# Reshaping a nanobody against a Francisellaceae YCII-related protein

The nanobody covered a patch of helices and loops on a YCII-related domain-containing protein from Francisellaceae, where hydrophobic side chains lay among charged ones. All structures and outcomes here were computed, with no affinity measurements behind them.

Target sequence: MQIHIIDLHYLVEENEVAKIRPAHRDFLDIGYKEGVFLASGPKIPKTGGIILALGSIETIKKFIKKDPFYLHEIAKYSFKTFDAVKHADVLTNL

Starting nanobody: QVQLVETGGGLVQPGGSLRLSCTASGFTDDVLRANWVRQAPGKGLEWLSSISLIGNKITYADSVKGRFTISRDNAKNTLYLQMNSLQPDDTAVYFCAREALGEGVGVELYWGQGTQVTVSS

The two are predicted to dock like this:
């Protein structure tokens, strides 16, 4: 099972991030409803966020281009993919 | 111009099989969740099946569960419905209905024109 780690690094100050964050959260909700996103949240320290995603990398990259944080250049996106050859049972039926 | 075109309908004998296709064009991005819906003569719309963007969430109406299989090929922007063990009461116009992200704001629902399936001896 391929899991994509999507790293978001903020390019702007918090006050600009906060303006777009509600739309970003609405986009994330679509990803959860579609079964694309497993988990997401701010980094510690809060220099950006992480999104864990399923599907082909081609599909994920197209979907991410609709993220308001991507469209408004709020964050720089980077992708790492791993094959989850071992995983908890909760991930078996995703 | 956004278009959904269903193909693969036709006349089939009871117990037969058909494979419907729905090809999307004019979309700049992948469509999201997709559905098959049918309308039998003189009846309302009946939802049949739904498939998520990456195909990991699939649901079926009880009336078709075990006989119909939904699938998608995102590279071809195409949705499929494999219909087995067809019976006369499966006679209907079959529509694909696909969700898509609008211009970064909301989810829009698009409908095809429909394809006729007739199950008769």

Numbering ran sequentially along each chain, without an antibody scheme. Each candidate was made from the parent sequence, the best design up to that point, by substitutions in the binding loops CDR1, CDR2 and CDR3.

## 1. Positions 30 and 101

Owing to p.Asp30Pro and p.Leu101Phe, the modelled complex strengthened. In CDR1, Pro30 rested against target Lys62, which aspartate had only grazed. In CDR3, Phe101 kept leucine's contacts with target Phe63 and Lys66 and added Phe27 and Ile30, suggesting that the ring filled this hydrophobic patch better. Both substitutions entered the parent sequence.

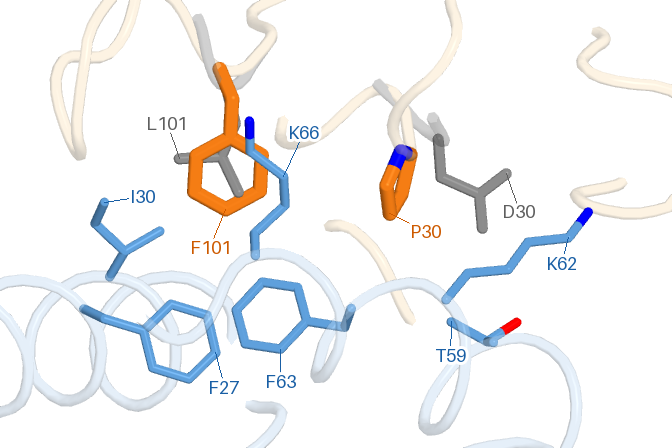
Substitutions p.Leu101Phe and p.Asp30Pro (old side chains gray, new orange) with target Phe27, Ile30, Lys62, Phe63 and Lys66 (blue). Dashes in these pictures mark polar contacts in a single prediction; a bond that most other predictions lack is treated as absent in the text.

## 2. Positions 33, 101 and 105

With p.Arg33Asn, p.Phe101Tyr and p.Val105Trp, the predicted association deteriorated. Binder Tyr101 lost target Phe27 and Phe63, perhaps because its hydroxyl suited them poorly. Binder Trp105 traded target Asp26, Phe27 and Pro68 for Leu71, and binder Asn33 lacked arginine's hydrogen bond to the target Lys33 backbone. The parent sequence stayed.

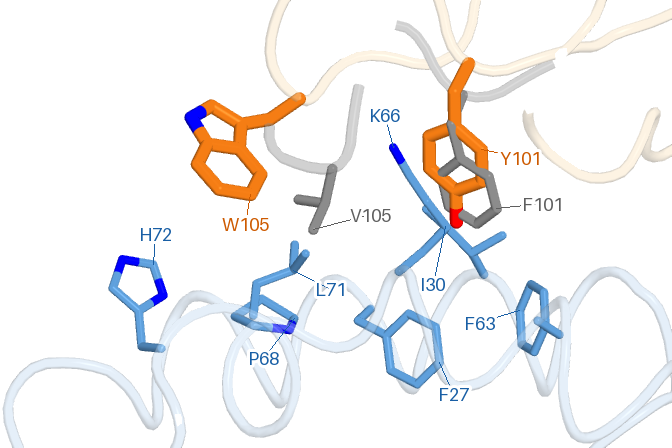
Substitutions p.Phe101Tyr and p.Val105Trp with target Phe27, Phe63, Pro68 and Leu71.

## 3. Positions 53 and 54

Following p.Leu53Ile and p.Ile54Phe in CDR2, the target was expected to be bound less well. Binder Ile53 kept target Glu34 but lost Val36, Thr59 and Phe63, possibly because isoleucine branches closer to the backbone. Binder Phe54 reached target Thr59 but left Gly35. Neither substitution was kept.

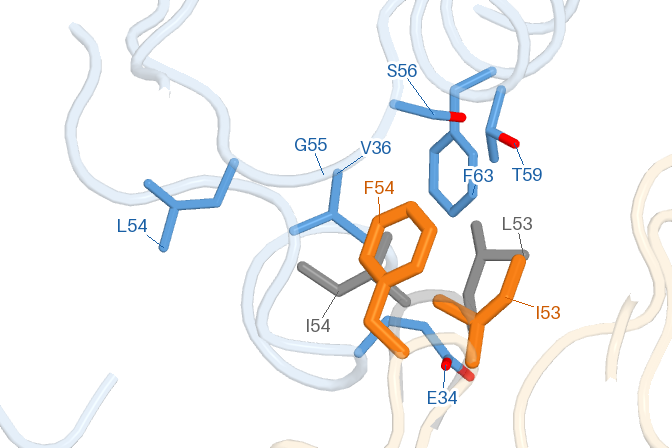
Substitutions p.Ile54Phe and p.Leu53Ile with target Val36, Thr59 and Phe63.

## 4. Positions 53, 56 and 101

The mutant carried p.Leu53Arg, p.Asn56Tyr and p.Phe101Gln; predicted binding was greatly diminished, and it was discarded. No reliable placement emerged. Binder Leu53 and Phe101 had both touched target Phe63, so polar replacements plausibly spoiled a hydrophobic cluster.

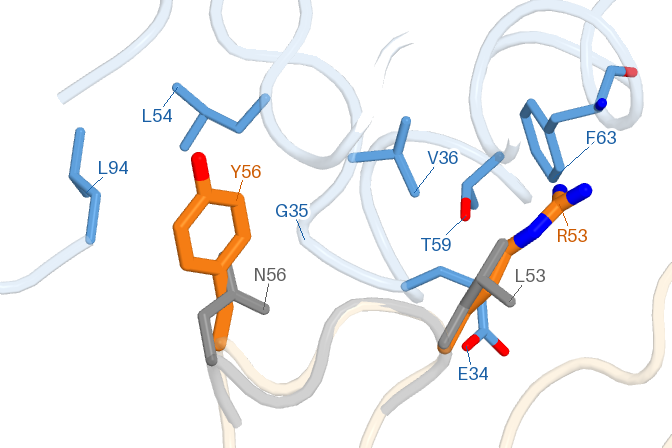
Substitutions p.Leu53Arg and p.Asn56Tyr, laid onto the earlier pose, with target Gly35, Val36, Phe63 and Leu94.

## 5. Positions 29, 32 and 52

Placing p.Asp29Tyr, p.Leu32Lys and p.Ser52Asn in the nanobody gave a far poorer predicted binder, which was dropped. Its position on the target was uncertain. Tyrosine could not reproduce binder Asp29's salt bridge to target Lys66, and lysine brought charge where leucine had met target Phe63.

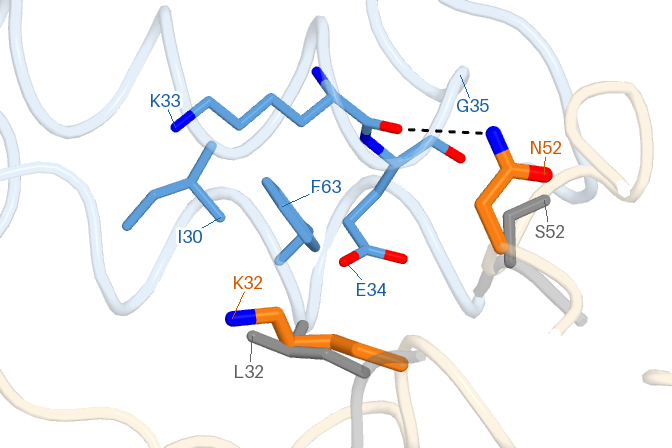
Substitutions p.Leu32Lys and p.Ser52Asn with target Glu34 and Phe63.

## 6. Positions 57, 101 and 105

Binding was assessed for the p.Lys57Ile, p.Phe101Leu and p.Val105Gly variant; it was computed to bind less strongly. Binder Ile57 lacked lysine's hydrogen bond to the target Tyr32 backbone. In CDR3, Leu101 retained only target Lys66, and Gly105 gave up valine's contacts. None was carried forward.

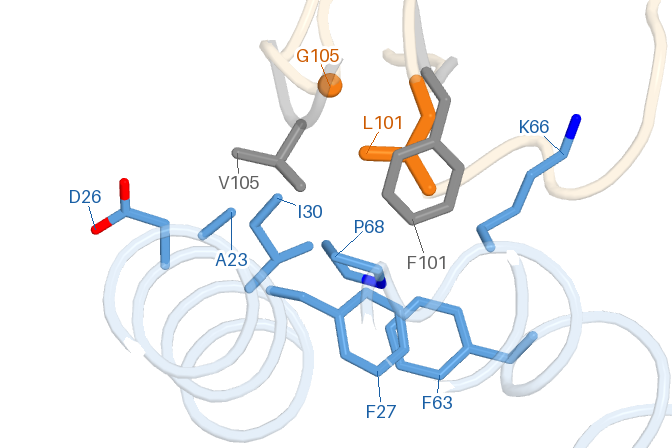
Substitutions p.Phe101Leu and p.Val105Gly with target Phe27, Ile30, Phe63 and Lys66.

## 7. Positions 32 and 33

Owing to p.Leu32Trp and p.Arg33Trp, the modelled complex weakened sharply, and the parent sequence stood. The candidate could not be placed with confidence. Adjacent tryptophans may have been too bulky where CDR1 had met target Lys33, Glu34 and Phe63.

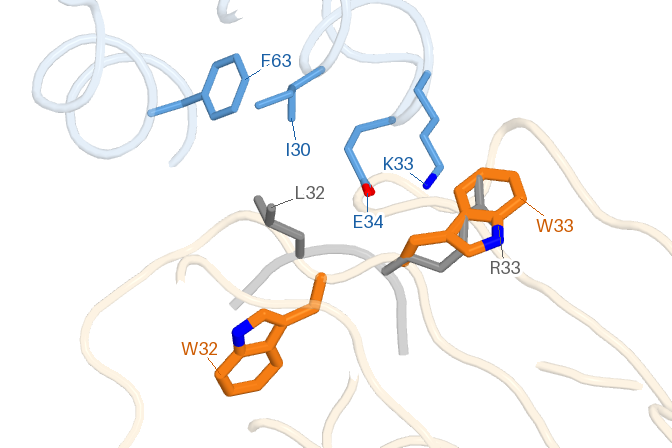
Substitutions p.Arg33Trp and p.Leu32Trp with target Lys33, Glu34 and Phe63.

## 8. Positions 33, 106 and 107

With p.Arg33Glu, p.Gly106Val and p.Val107Ile, the predicted association improved. Binder Glu33 lost arginine's hydrogen bond to the target Lys33 backbone but kept its own backbone bond to target Glu34. Binder Glu99 gained a salt bridge to target Lys33, perhaps helped by the removal of a nearby positive charge. Binder Ile107 touched target Ile30 as valine had, while binder Val106 made no lasting contact. All three were adopted, their separate effects unknown.

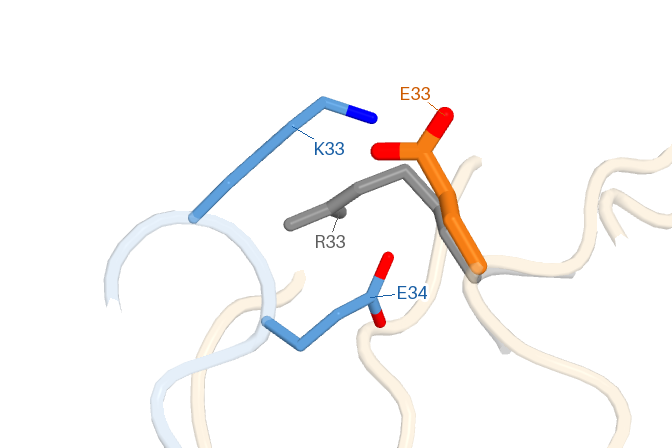
Substitution p.Arg33Glu with target Lys33 and Glu34.

## 9. Positions 34, 103 and 105

Following p.Ala34Ser, p.Glu103Leu and p.Val105Gly, the target was expected to be bound better. Binder positions 34 and 103 had no stable target contact before or after. Binder Gly105 lost target Phe27 and Pro68, and binder Phe101 also left Phe27. The contacts did not explain the gain. All three joined the parent sequence.

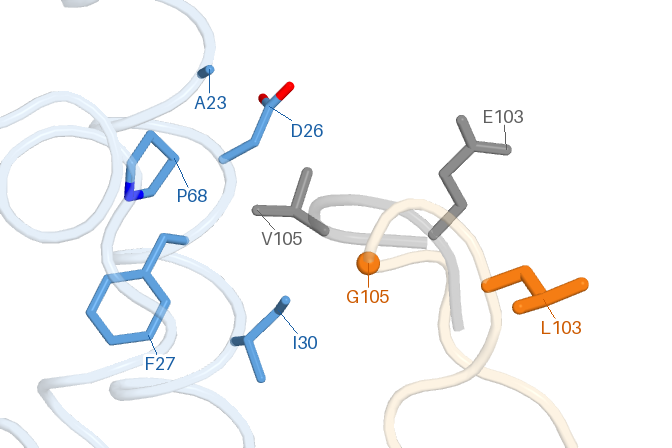
Substitutions p.Val105Gly and p.Glu103Leu with target Asp26, Phe27 and Pro68.

## 10. Positions 30, 52 and 57

The mutant carried p.Pro30Glu, p.Ser52Thr and p.Lys57Leu; computed binding was greatly diminished. Binder Glu30 kept target Lys62 but lost Phe63, while binder Thr52 preserved serine's contacts with target Glu34. Lacking lysine's amino group, binder Leu57 lost the hydrogen bonds to the backbone of target Tyr32 and Lys33. The candidate was set aside.

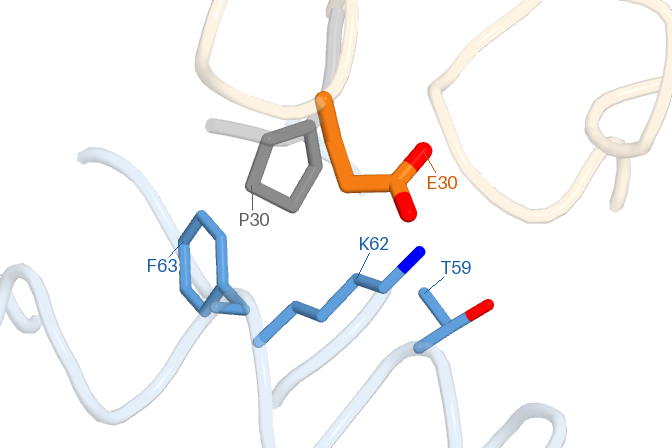
Substitution p.Pro30Glu with target Thr59, Lys62 and Phe63.

## 11. Positions 33, 54 and 57

Placing p.Glu33Tyr, p.Ile54His and p.Lys57Met in the nanobody gave a much poorer predicted binder, and none was retained. No trustworthy arrangement emerged. In the parent sequence, Glu33 had by now formed a salt bridge with target Lys33, and binder Ile54 lay against target Val36 and Leu54. Disturbing these contacts, or lysine's hydrogen bonds, could have been responsible.

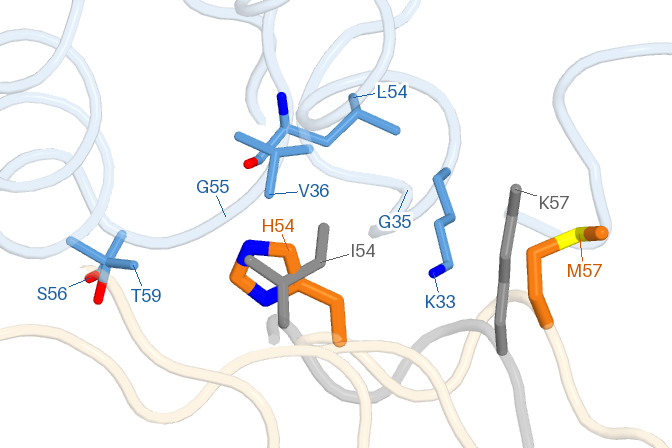
Substitutions p.Ile54His and p.Lys57Met with target Lys33, Gly35, Val36 and Leu54.

## 12. Positions 30 and 101

Binding was assessed for the p.Pro30Asp and p.Phe101Leu variant; it was predicted to bind far less strongly. Binder Asp30 gained a salt bridge to target Lys62, but both positions lost target Phe63, and binder Leu101 also lost target Ile30. The new ion pair apparently could not replace that hydrophobic contact. Proline and phenylalanine stayed.

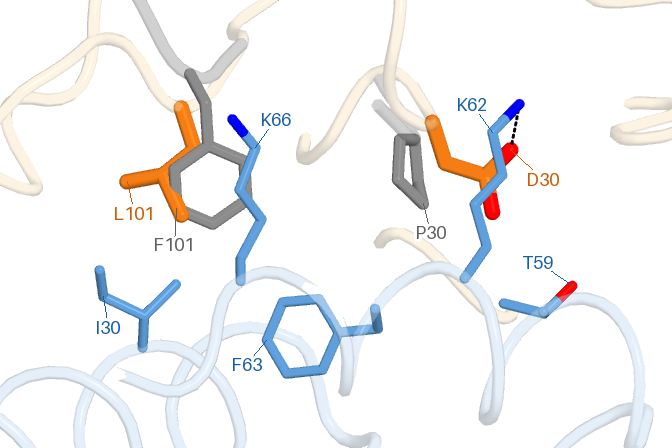
Substitutions p.Phe101Leu and p.Pro30Asp with target Ile30, Lys62 and Phe63.

## 13. Positions 52, 53 and 99

Owing to p.Ser52Ile, p.Leu53Arg and p.Glu99Arg, the modelled complex weakened severely, and the candidate was rejected. Its geometry remained unresolved. Possible causes were the loss of serine's hydrogen bond to the target Glu34 backbone, charge in leucine's hydrophobic site, and repulsion between binder Arg99 and target Lys33.

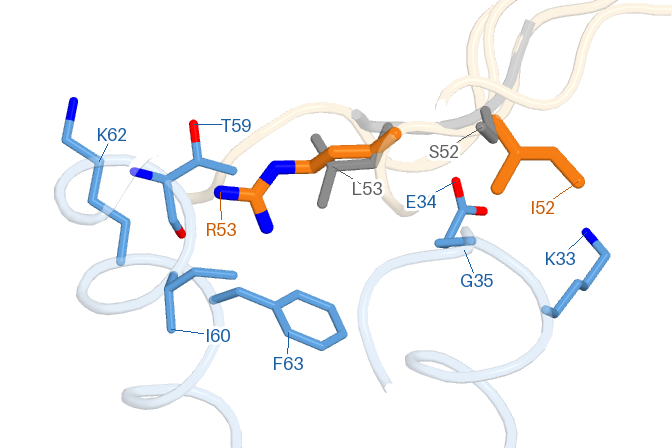
Substitutions p.Leu53Arg and p.Ser52Ile, laid onto the earlier pose, with target Glu34, Thr59 and Phe63.

## 14. Positions 29 and 101

With p.Asp29Phe and p.Phe101Leu, the predicted association deteriorated. Binder Phe29 only brushed target Lys66, where aspartate had formed a salt bridge. The smaller binder Leu101 again failed to reach target Ile30 and Phe63. The parent sequence was unchanged.

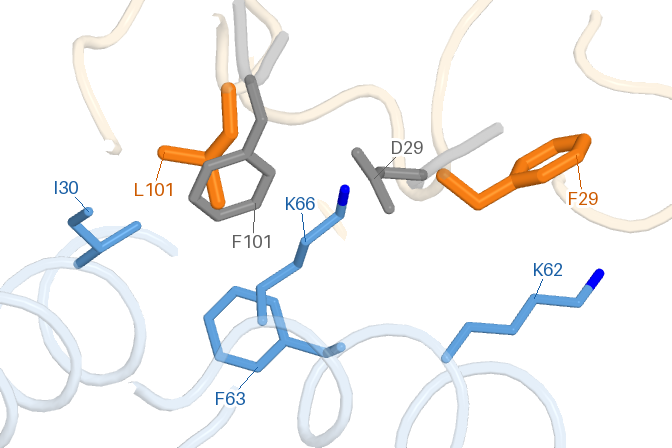
Substitutions p.Phe101Leu and p.Asp29Phe with target Ile30, Phe63 and Lys66.

## 15. Positions 33, 56 and 106

Following p.Glu33Arg, p.Asn56Gly and p.Val106Gly, the target was expected to be bound less well. The charge reversal at binder position 33 removed its salt bridge to target Lys33. Binder Gly56 lost asparagine's hydrogen bond to the target Gly35 backbone and its contact with target Leu94. Binder position 106 still had no persistent contact. None was adopted.

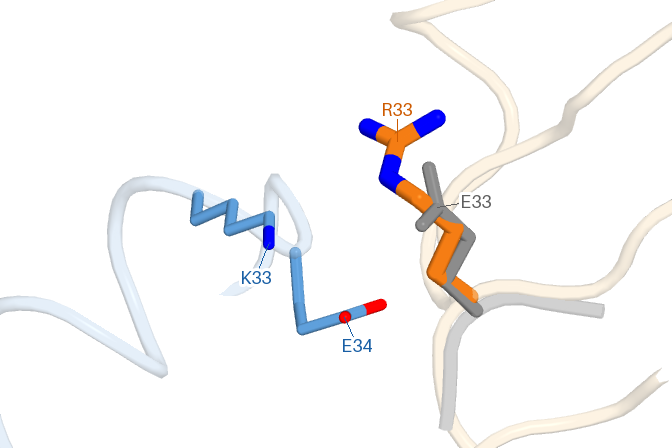
Substitution p.Glu33Arg with target Lys33 and Glu34.

## 16. Positions 32, 33 and 53

The mutant carried p.Leu32Tyr, p.Glu33Thr and p.Leu53His; predicted binding was greatly diminished, and it was discarded. Binder Tyr32 and His53 both lost target Phe63, and the histidine also lost target Val36 and Thr59. Binder Thr33 exchanged the salt bridge for hydrogen bonds to target Lys33 and Glu34, which apparently did not compensate.

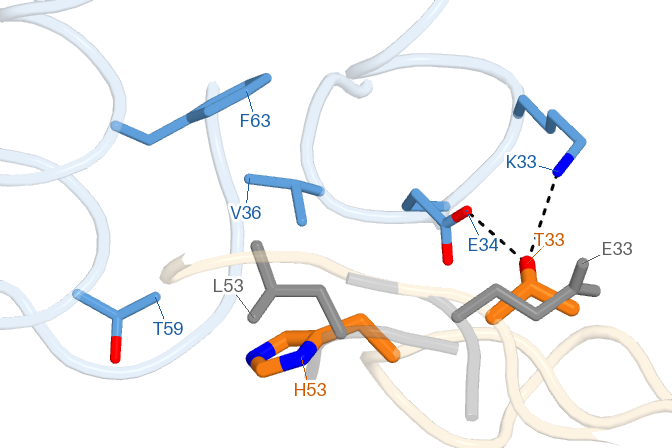
Substitutions p.Leu53His and p.Glu33Thr with target Lys33, Glu34, Val36 and Phe63.

## What the predictions favored

Candidate 9 was the best overall, with far better predicted binding than the start and a confidently modelled interface. It carried p.Asp30Pro, p.Arg33Glu, p.Ala34Ser, p.Leu101Phe, p.Glu103Leu, p.Val105Gly, p.Gly106Val and p.Val107Ile.

Final nanobody: QVQLVETGGGLVQPGGSLRLSCTASGFTDPVLESNWVRQAPGKGLEWLSSISLIGNKITYADSVKGRFTISRDNAKNTLYLQMNSLQPDDTAVYFCAREAFGLGGVIELYWGQGTQVTVSS

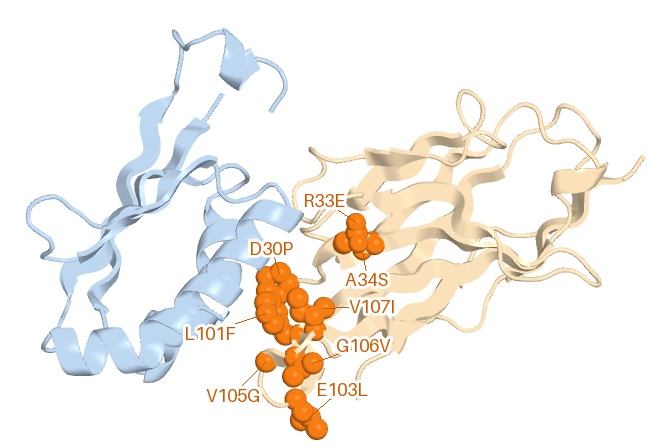
The whole final complex, with the target pale blue, the binder pale orange and side chains that differ from the start as orange spheres.

Because substitutions always came in groups, preferences at single positions remained inferences. The predictions favored hydrophobic side chains around target Phe63, supplied by binder Pro30, Leu32, Leu53 and Phe101. Alongside them, binder Ile54 covered target Val36 and Leu54, and binder Ile107 met target Ile30.

They also favored acidic partners for the target's lysines: binder Asp29 for Lys66, and binder Glu33 and Glu99 for Lys33. In CDR2, they favored the hydrogen bond donors Ser52, Asn56 and Lys57, facing the target backbone from Tyr32 to Gly35.

Candidates fared worse in the predictions when they put charged or aromatic residues at binder positions 32, 53 or 54, stripped the CDR2 donors, or removed those acids. Even conservative changes, isoleucine for binder Leu53 and tyrosine or leucine for binder Phe101, came only in candidates with weaker predicted binding.